Student: Which surface does this nanobody cover on the ASP external chaperone from Aeromonas sobria?

The target sequence is: QESVTMDGKQYSTIEVNGQTYLIPDNGSKKRVARSLDSKVPQQTLRRGDVLMQGAASPELTVSGTLLVEADDASAKALATRHGLNFKQSSGGIALLEAKPGTDLNAIATKLKSEGVNVQIELSGAEQQPK

The starting nanobody is: QVQLVETGGGLVQPGGSLRLSCTASGFTYEFYIDNWVRQAPGKGLEWLSSITRSGKYKTYADSVKGRFTISRDNAKNTLYLQMNSLQPDDTAVYFCARVRFTSGGFSFDYWGQGTQVTVSS

The predicted pose of the binder on its target:
């Protein structure tokens, strides 16, 4: 939920795409510091955030891309309406990019409330886009 | 662990019909396009049709438009290709393939082993 303990180490958790992930320690990691309006780490999801499915699992990075089921015209309209950048589409799936600092869980929730099939992209270190 | 398995191939006379099935198992992600692809003897791969997971978006190669229909039943995690008005030129091994989409590009991730369709009198 908020945190779990594994191997004597405590991890915060966050839901992404309906699944629970661990947030690694934020010490020297290349992540932007969180909000100052809470003593508890705020559970927002931003481009560049690092997640793990388990303590021994490889790290996954939030790429900043949202996958949506939409044709070109619908995807471009969604991008404009939600302040996202249309990247490309093929076969009824489109890639929309969020600006740095955007809460991707908040955007995904809003898109789902509009009836849009959406998934936040999580990428491994070896599959990062150039 | 992950699998795509095609069934439903066989021998059919010209003008006949077959329905191919492709059952997926072991997959955990939800954003993909499923495809039918065939390979005739001694020839390269020919893409035939694609469908999104929801079934909302379907596309066809010109060579099969009007004769083949792609569909899916998500409760059974199964992709179908209804093939009508089959001709000897349709003789091939038919594969299903699943494409994942990432910010790094679009590529075929997984293939089935294929099912043989032979159209002969």
């Amino acid at each position: 939920q908020e945190s779990v303990t594994m191997d004597g180490k405590q991890y915060s958790t966050i839901e992404v795409n309906g699944q629970t992930y661990l947030i690694p320690d934020n010490g020297s990691k290349k992540r932007v510091a969180r909000s100052l309006d809470s003593k508890v780490p705020q559970q927002t999801l931003r481009r560049g955030d690092v997640l793990m499915q388990g303590a021994a699992s490889p790290e996954l990075t939030v790429s900043g891309t949202l996958l949506v089921e939409a044709d070109d015209a619908s995807a471009k309209a969604l991008a404009t309406r939600h302040g996202l950048n249309f990247k490309q589409s093929s076969g009824g799936i489109a890639l929309l990019e969020a600006k740095p600092g955007t809460d991707l869980n908040a955007i995904a929730t809003k898109l789902k409330s509009e009836g849009v099939n959406v998934q936040i992209e999580l990428s491994g270190a070896e599959q990062q886009p150039k | 662990q992950v699998q795509l398995v095609e069934t439903g191939g066989g021998l059919v006379q010209p003008g006949g019909s077959l329905r191919l099935s492709c059952t997926a198992s072991g997959f955990t992600y939800e954003f993909y396009i499923d495809n039918w692809v065939r390979q005739a003897p001694g020839k390269g791969l020919e893409w035939l049709s694609s469908i999104t997971r929801s079934g909302k978006y379907k596309t066809y190669a010109d060579s099969v438009k009007g004769r083949f229909t792609i569909s899916r039943d998500n409760a059974k995690n199964t992709l179908y290709l209804q093939m009508n008005s089959l001709q000897p030129d349709d003789t091939a091994v038919y594969f299903c393939a699943r494409v994942r989409f990432t910010s790094g590009g679009f590529s075929f991730d997984y293939w089935g082993q294929g099912t043989q369709v032979t159209v002969s009198s």

Tutor: It covers strands bearing the target's hydrophobic L67, I93 and L95, bordered by polar E69, Q119 and E121. The binder's F31 and I33 in CDR1 and F101 in CDR3 lie over the hydrophobic patch. In CDR2, T52 and S54 hydrogen-bond to target E69, with Y57 alongside, while S103 in CDR3 bonds to target E121. Numbering is sequential along each chain, not an antibody scheme. All structures and binding effects here are computed, with no experimental test.

Student: What do the binder mutations E30G, F31L and G104R do?

Tutor: Predicted binding stays level with the parent sequence, meaning the best design so far, which only an improvement replaces. The smaller L31 keeps target L67 but loses I93, V118 and Q119. New contacts elsewhere may compensate, though R104 finds no steady partner.

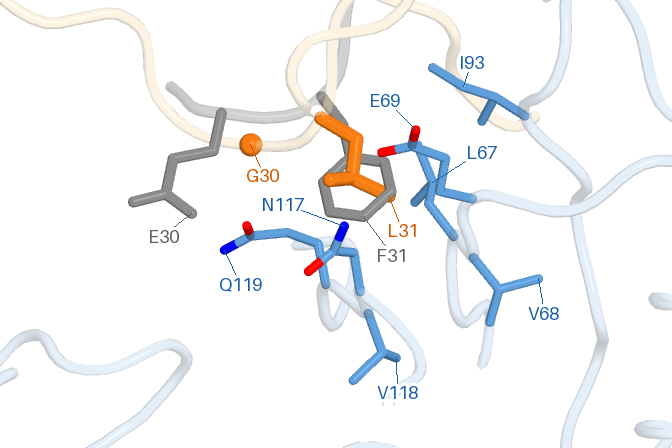
F31L and E30G near target L67, I93 and Q119, with old side chains gray, new ones orange and target residues blue. Only one of the repeated predictions is pictured each time, with dashes for its possible hydrogen bonds; a bond that most other predictions lack is treated as absent in the text.

Student: And K58T with F101L?

Tutor: Binding is predicted to hold steady. Leucine still covers target I93 and L95, as suits a hydrophobic side chain, and trades S90 for S89. Binder position 58 has no lasting contact either way.

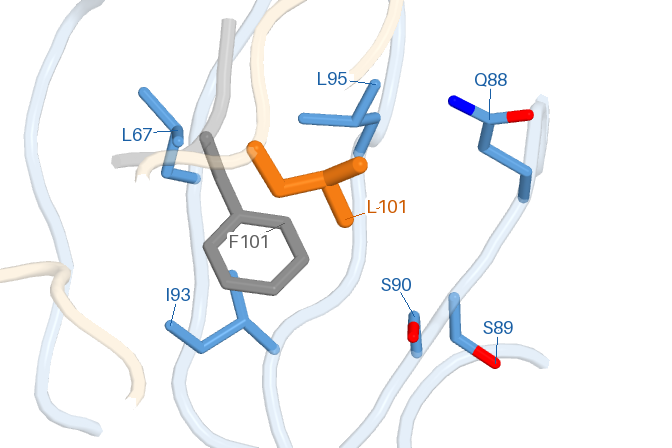
F101L beside target S89, S90, I93 and L95.

Student: What about I33F, F101L and S107I?

Tutor: Again, predicted binding hardly moves. The larger F33 adds target S90 to G91 and I93, while L101 gives up S90. Binder I107 stays out of steady contact.

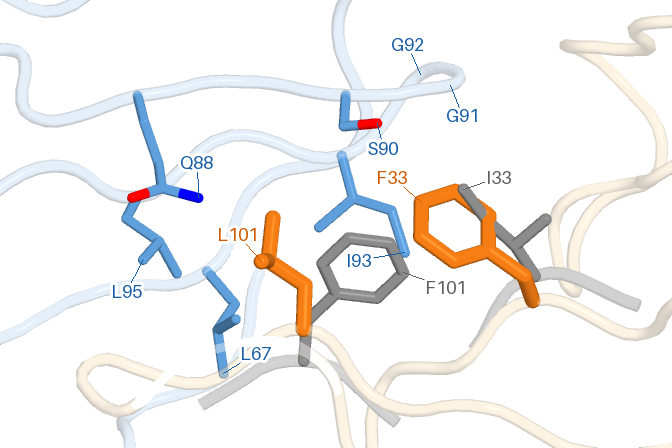
F101L and I33F near target S90, G91, I93 and L95.

Student: How do Y57H, S103M and G104F fare?

Tutor: They are predicted to impair binding. H57 gains a hydrogen bond to target E69 but loses A70 and D71. Methionine lacks serine's hydroxyl, so position 103 holds target E121 only through its backbone and leaves T65. These losses may outweigh F104's new contacts with target Q127 and K130.

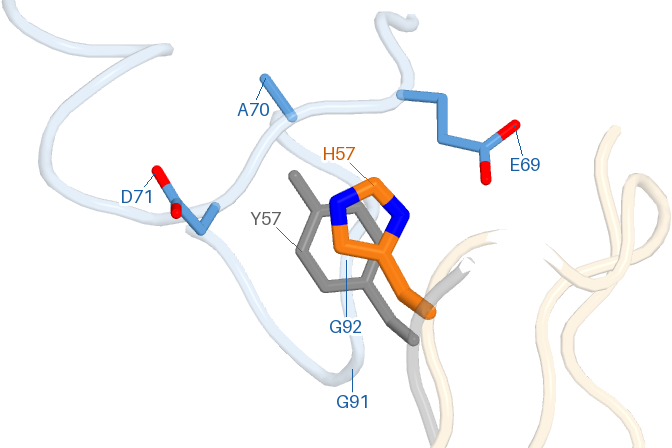
Y57H beside target E69, A70, D71 and G92.

Student: What happens with F101L, T102S and F106L?

Tutor: No real change in binding is expected. L101 retains target I93 and L95, and L106 settles against S90, which position 101 vacates. S102, like the threonine before it, only grazes the target.

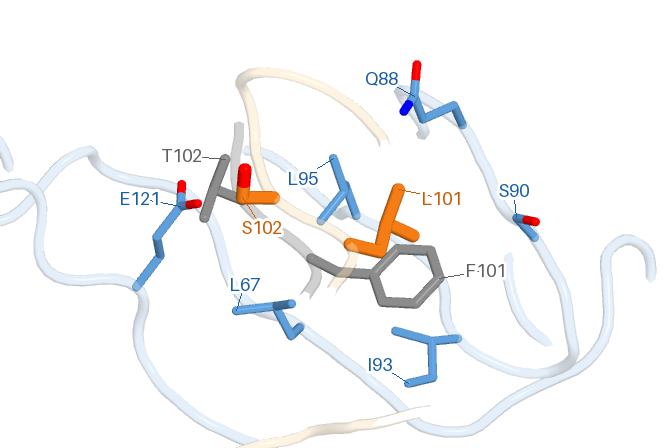
F101L and T102S near target I93, L95 and E121.

Student: And I33F alone?

Tutor: That mutation is predicted to impair binding. The ring adds target S90, but binder T52 loses target G92 and binder Y57 loses target D71. The extra bulk may disturb CDR2 in this parent sequence.

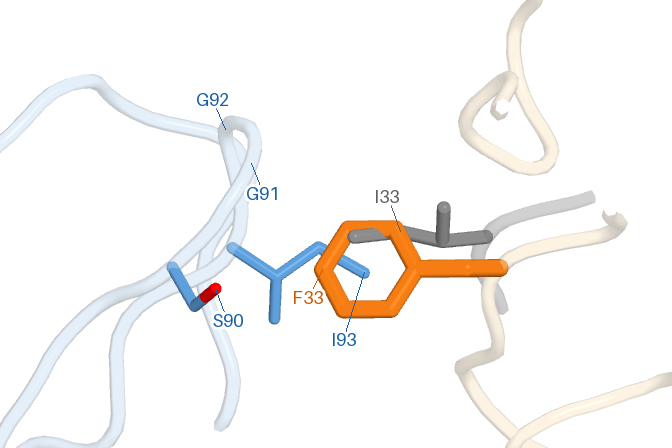
I33F beside target S90, G91, G92 and I93.

Student: What comes of F31Q, F101I and G104L?

Tutor: Impaired binding is predicted, and the binder shifts. Polar Q31 hydrogen-bonds to target Q119 but loses I93 and several other partners, while I101 keeps only I93. Thinner cover of the hydrophobic patch is a plausible cost, despite L104 reaching target E126.

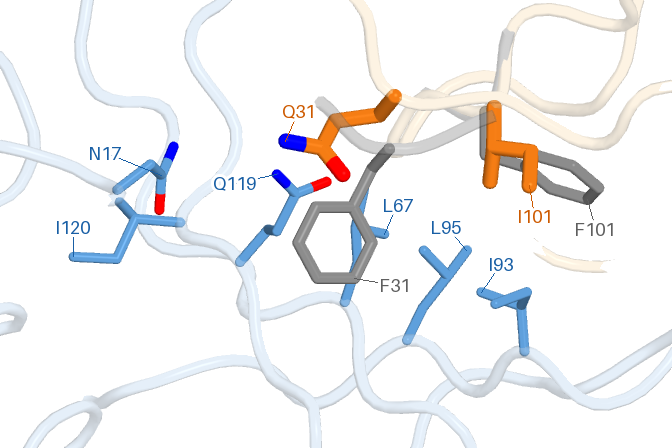
F31Q and F101I near target L67, I93 and Q119, with the old binder laid onto the new pose.

Student: How about F31I, I33F and K58T?

Tutor: This candidate is predicted to improve binding and becomes the parent sequence. In a shifted pose, I31 gives up target V68 and E69, keeps L67 and I93, and gains a backbone hydrogen bond to Q119, as does binder E30. F33 lies against target G91 and I93, F101 extends to Q88 and S89, and T58 has no steady partner. Since I33F alone is unfavorable, a smaller residue at 31 may help accommodate the ring, but no single mutation can take the credit.

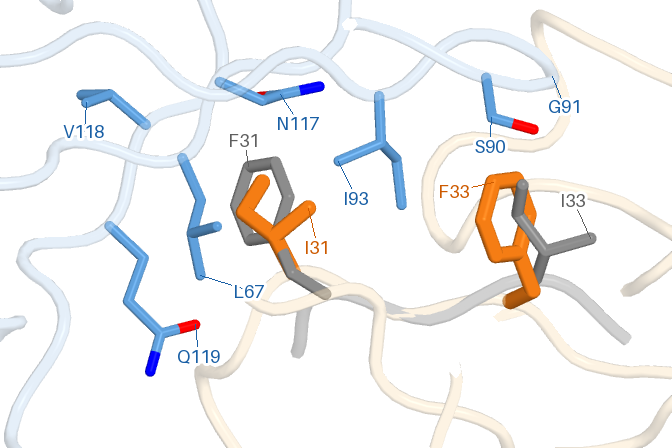
F31I and I33F near target L67, G91, I93 and Q119.

Student: What do Y29D and F101L do from there?

Tutor: Together they are predicted to impair binding. L101 loses target Q88, S89 and S90, and binder E30 loses its bond to target Q119. Position 29 only brushes Q119 before and after, although its new charge could also matter.

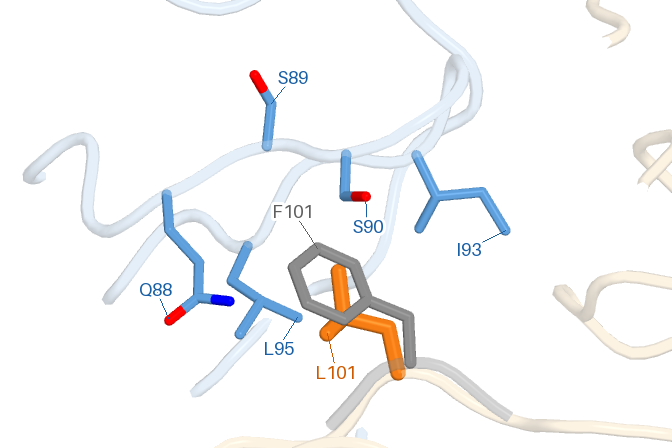
F101L beside target Q88, S89, S90, I93 and L95.

Student: And Y29D with E30G and I31L?

Tutor: Modelled binding is about the same. L31 preserves the hydrophobic contacts with target L67 and I93 and the backbone bond to Q119. G30 loses its own bond there, perhaps offset by one between D29 and target Q19.

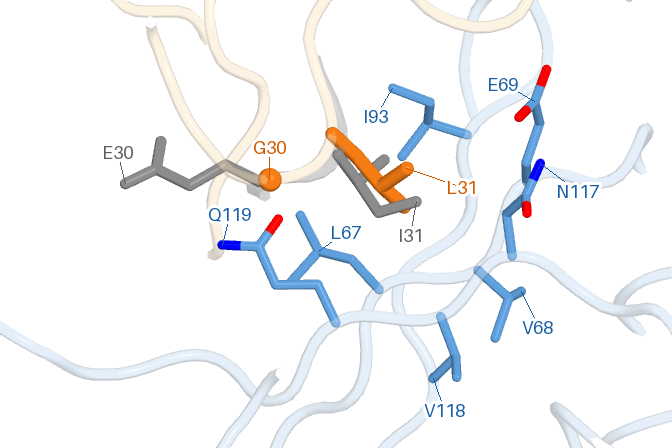
I31L and E30G near target L67, I93 and Q119.

Student: What is the effect of E30H and F101S?

Tutor: They are predicted to leave binding essentially unchanged. H30 keeps the backbone bond to target Q119, but little S101 gives up nearly all the ring's packing. New contacts from binder F27 and T28 to the target's C-terminal tail may compensate, so a ring at 101 appears dispensable here.

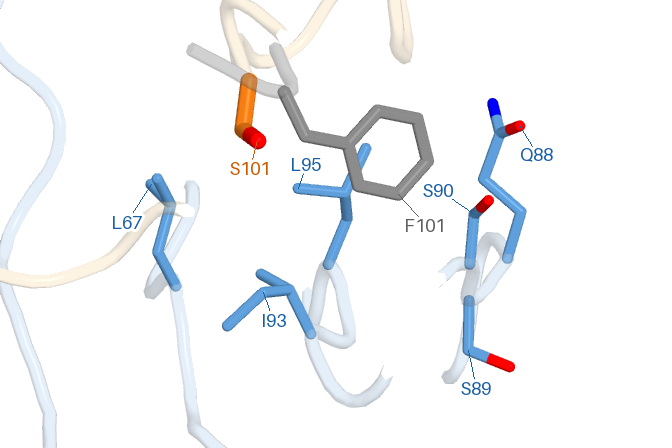
F101S beside target Q88, S90, I93 and L95.

Student: What about T28S, S54Y and F101V?

Tutor: These are predicted to impair binding severely. Y54 loses serine's side-chain hydrogen bond to target E69, S28 loses Q128, and V101 withdraws from Q88 through S90 and L95. Because the previous candidate tolerates serine at 101, lost packing there is probably not the whole explanation.

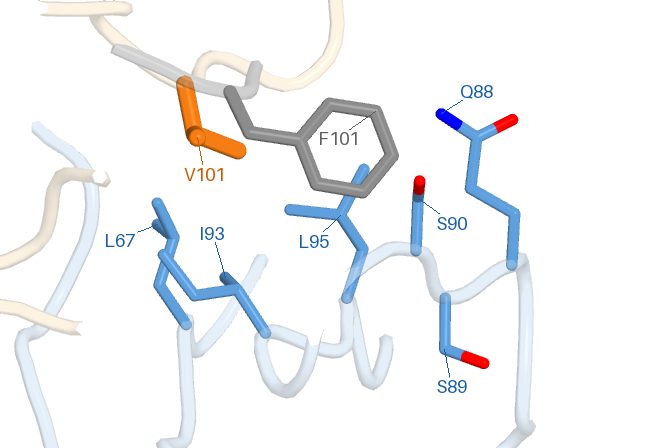
F101V beside target L67, Q88, I93 and L95.

Student: How do E30G and D34L compare?

Tutor: They are predicted to improve binding slightly, and both enter the parent sequence. G30 loses the backbone bond to target Q119, and CDR1 position 34 has no steady target contact as either residue. The contacts don't explain the gain.

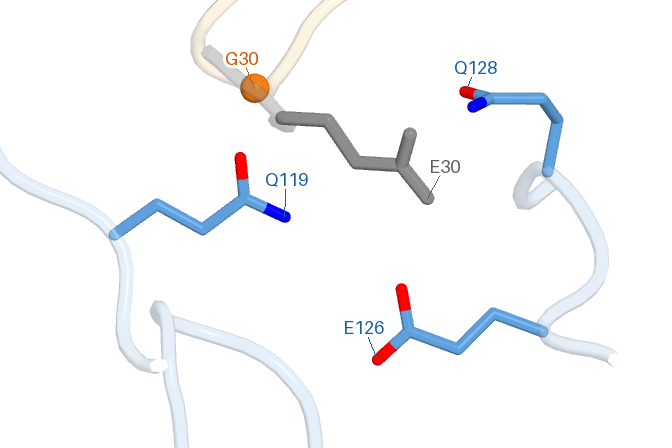
E30G near target Q119, E126 and Q128.

Student: And G30H with R100E?

Tutor: The pair is predicted to impair binding greatly, and the binder can no longer be placed reliably. In the parent sequence, both positions skim target Q119, and R100 also skims Q128. Reversing a charge near an acidic part of the target might hurt, but there are no trustworthy new contacts to check.

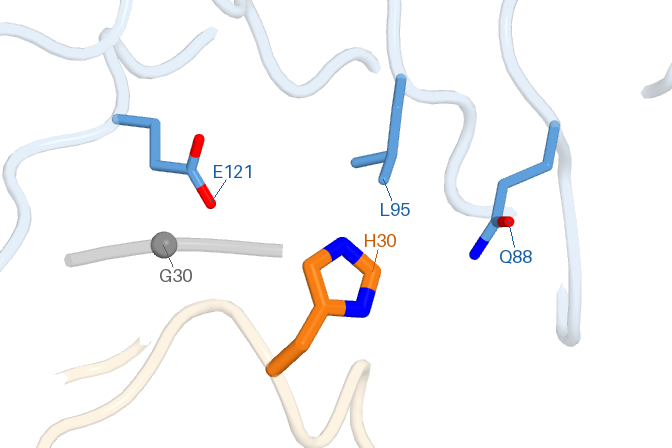
G30H with target Q88, L95 and E121, the old binder laid onto the new pose.

Student: What does V99S do alone?

Tutor: It is predicted to improve binding and is carried forward. Neither residue at this CDR3 position steadily touches the target, and binder F106 loses target S90. An effect on loop shape is conceivable, but the contacts leave the gain unexplained.

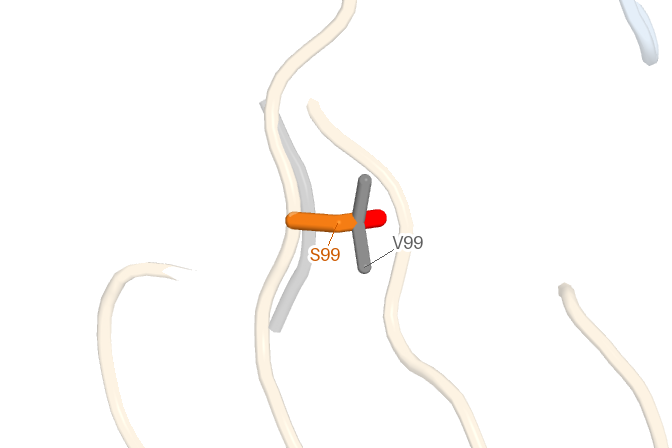
V99S, with no target residue close enough to draw.

Student: What about T52H, S54E and T102N?

Tutor: A large impairment of binding is predicted, with no dependable pose. The parent's T52 and S54 both hydrogen-bond to target E69, while T102 makes only glancing contacts. Putting a bulky ring and a negative charge beside that carboxylate probably spoils the fit.

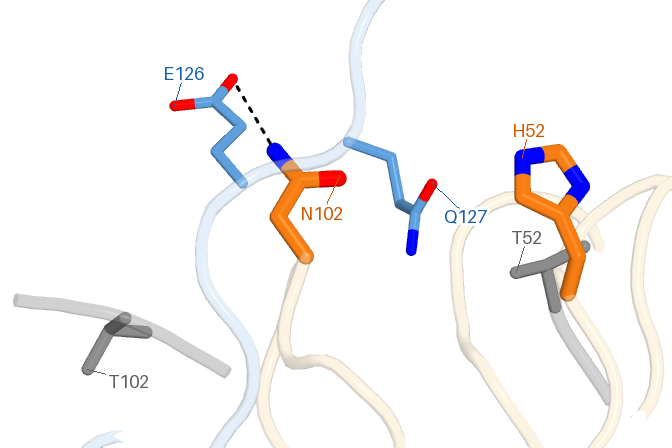
T102N and T52H with target E126 and Q127, the old binder laid onto the new pose.

Student: And F33L?

Tutor: Predicted binding is comparable, so F33 stays. Leucine keeps target I93 but loses G91, while binder T28 and Y29 gain contacts. A smaller hydrophobic side chain seems adequate here.

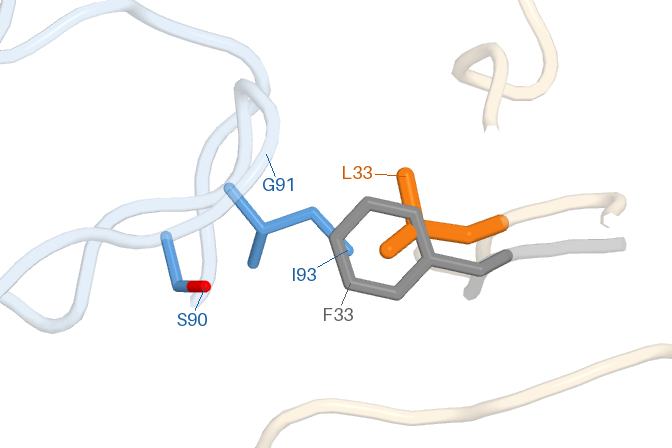
F33L beside target S90, G91 and I93.

Student: How do Y29Q, F33T and S103N turn out?

Tutor: They are predicted to impair binding sharply. Q29 loses tyrosine's packing against target N17 and Q119 and its bond to the V118 backbone. T33 loses target G91, and N103 keeps a hydrogen bond to K87 but none to T65 or E121. Any of these losses could contribute.

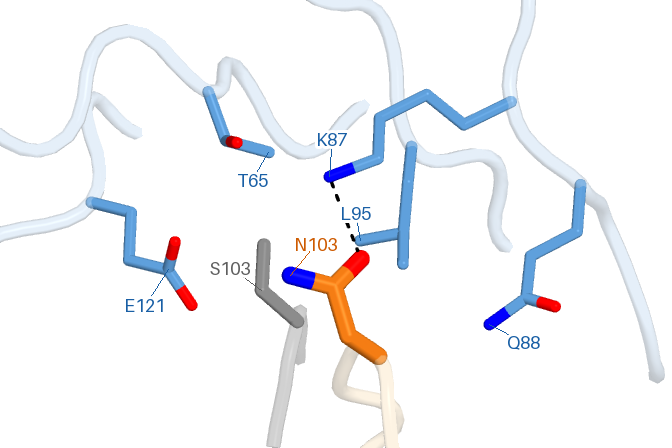
S103N beside target T65, K87 and E121.

Student: What happens with S54N, T59Q and R100E?

Tutor: This candidate is predicted to impair binding. N54 still bonds to target E69 and Q59 gains a bond to S90, but binder T52 and Y57 lose their hold on E69. Binder E100 also loses arginine's faint contact with target Q128. The disturbed CDR2 or the charge reversal could be responsible.

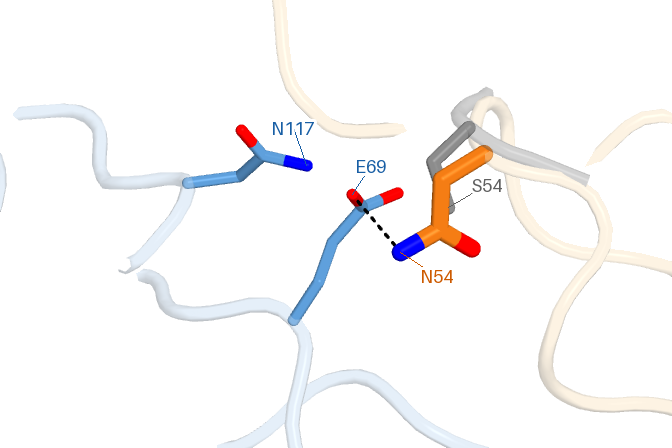
S54N beside target E69 and N117.

Student: Which design comes out best overall?

Tutor: The one carrying E30G, F31I, I33F, D34L, K58T and V99S. Together these are predicted to improve binding greatly over the start, with a confidently modelled interface.

Its sequence is: QVQLVETGGGLVQPGGSLRLSCTASGFTYGIYFLNWVRQAPGKGLEWLSSITRSGKYTTYADSVKGRFTISRDNAKNTLYLQMNSLQPDDTAVYFCARSRFTSGGFSFDYWGQGTQVTVSS

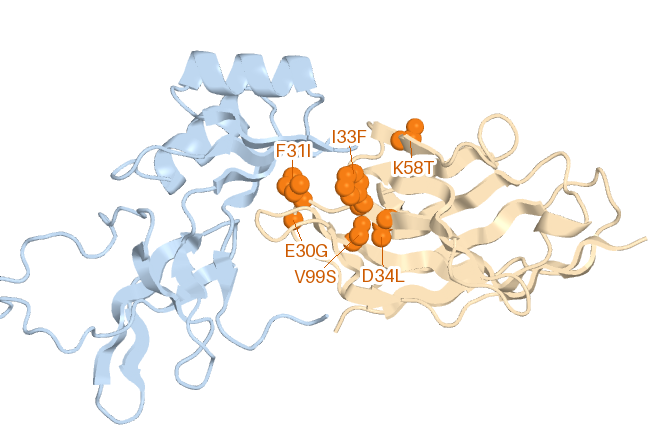
The final complex, with the target pale blue, the binder pale orange and side chains that differ from the start as orange spheres.

Student: So what does this target want from a binder?

Tutor: The predictions favor a hydrophobic center ringed by hydrogen bonds. Binder I31 and F33 cover target L67, G91 and I93, with leucine tolerated at either position. Binder F101 spans target Q88 through S90, I93 and L95, although its importance depends on the accompanying mutations.

At the rim, they favor small hydroxyl side chains: binder T52 and S54 for target E69, and binder S103 for target T65, K87 and E121. Tyrosines extend the interface, binder Y29 toward target N17 and Q119, and binder Y57 along target E69 through D71. Serine is also preferred at binder position 99, despite having no steady contact.

The predictions argue against bulky or acidic residues at binder positions 52 and 54, polar ones at 31 and 33, larger ones at 103, and R100E. Each of those warnings comes from combined mutations, so each remains an inference.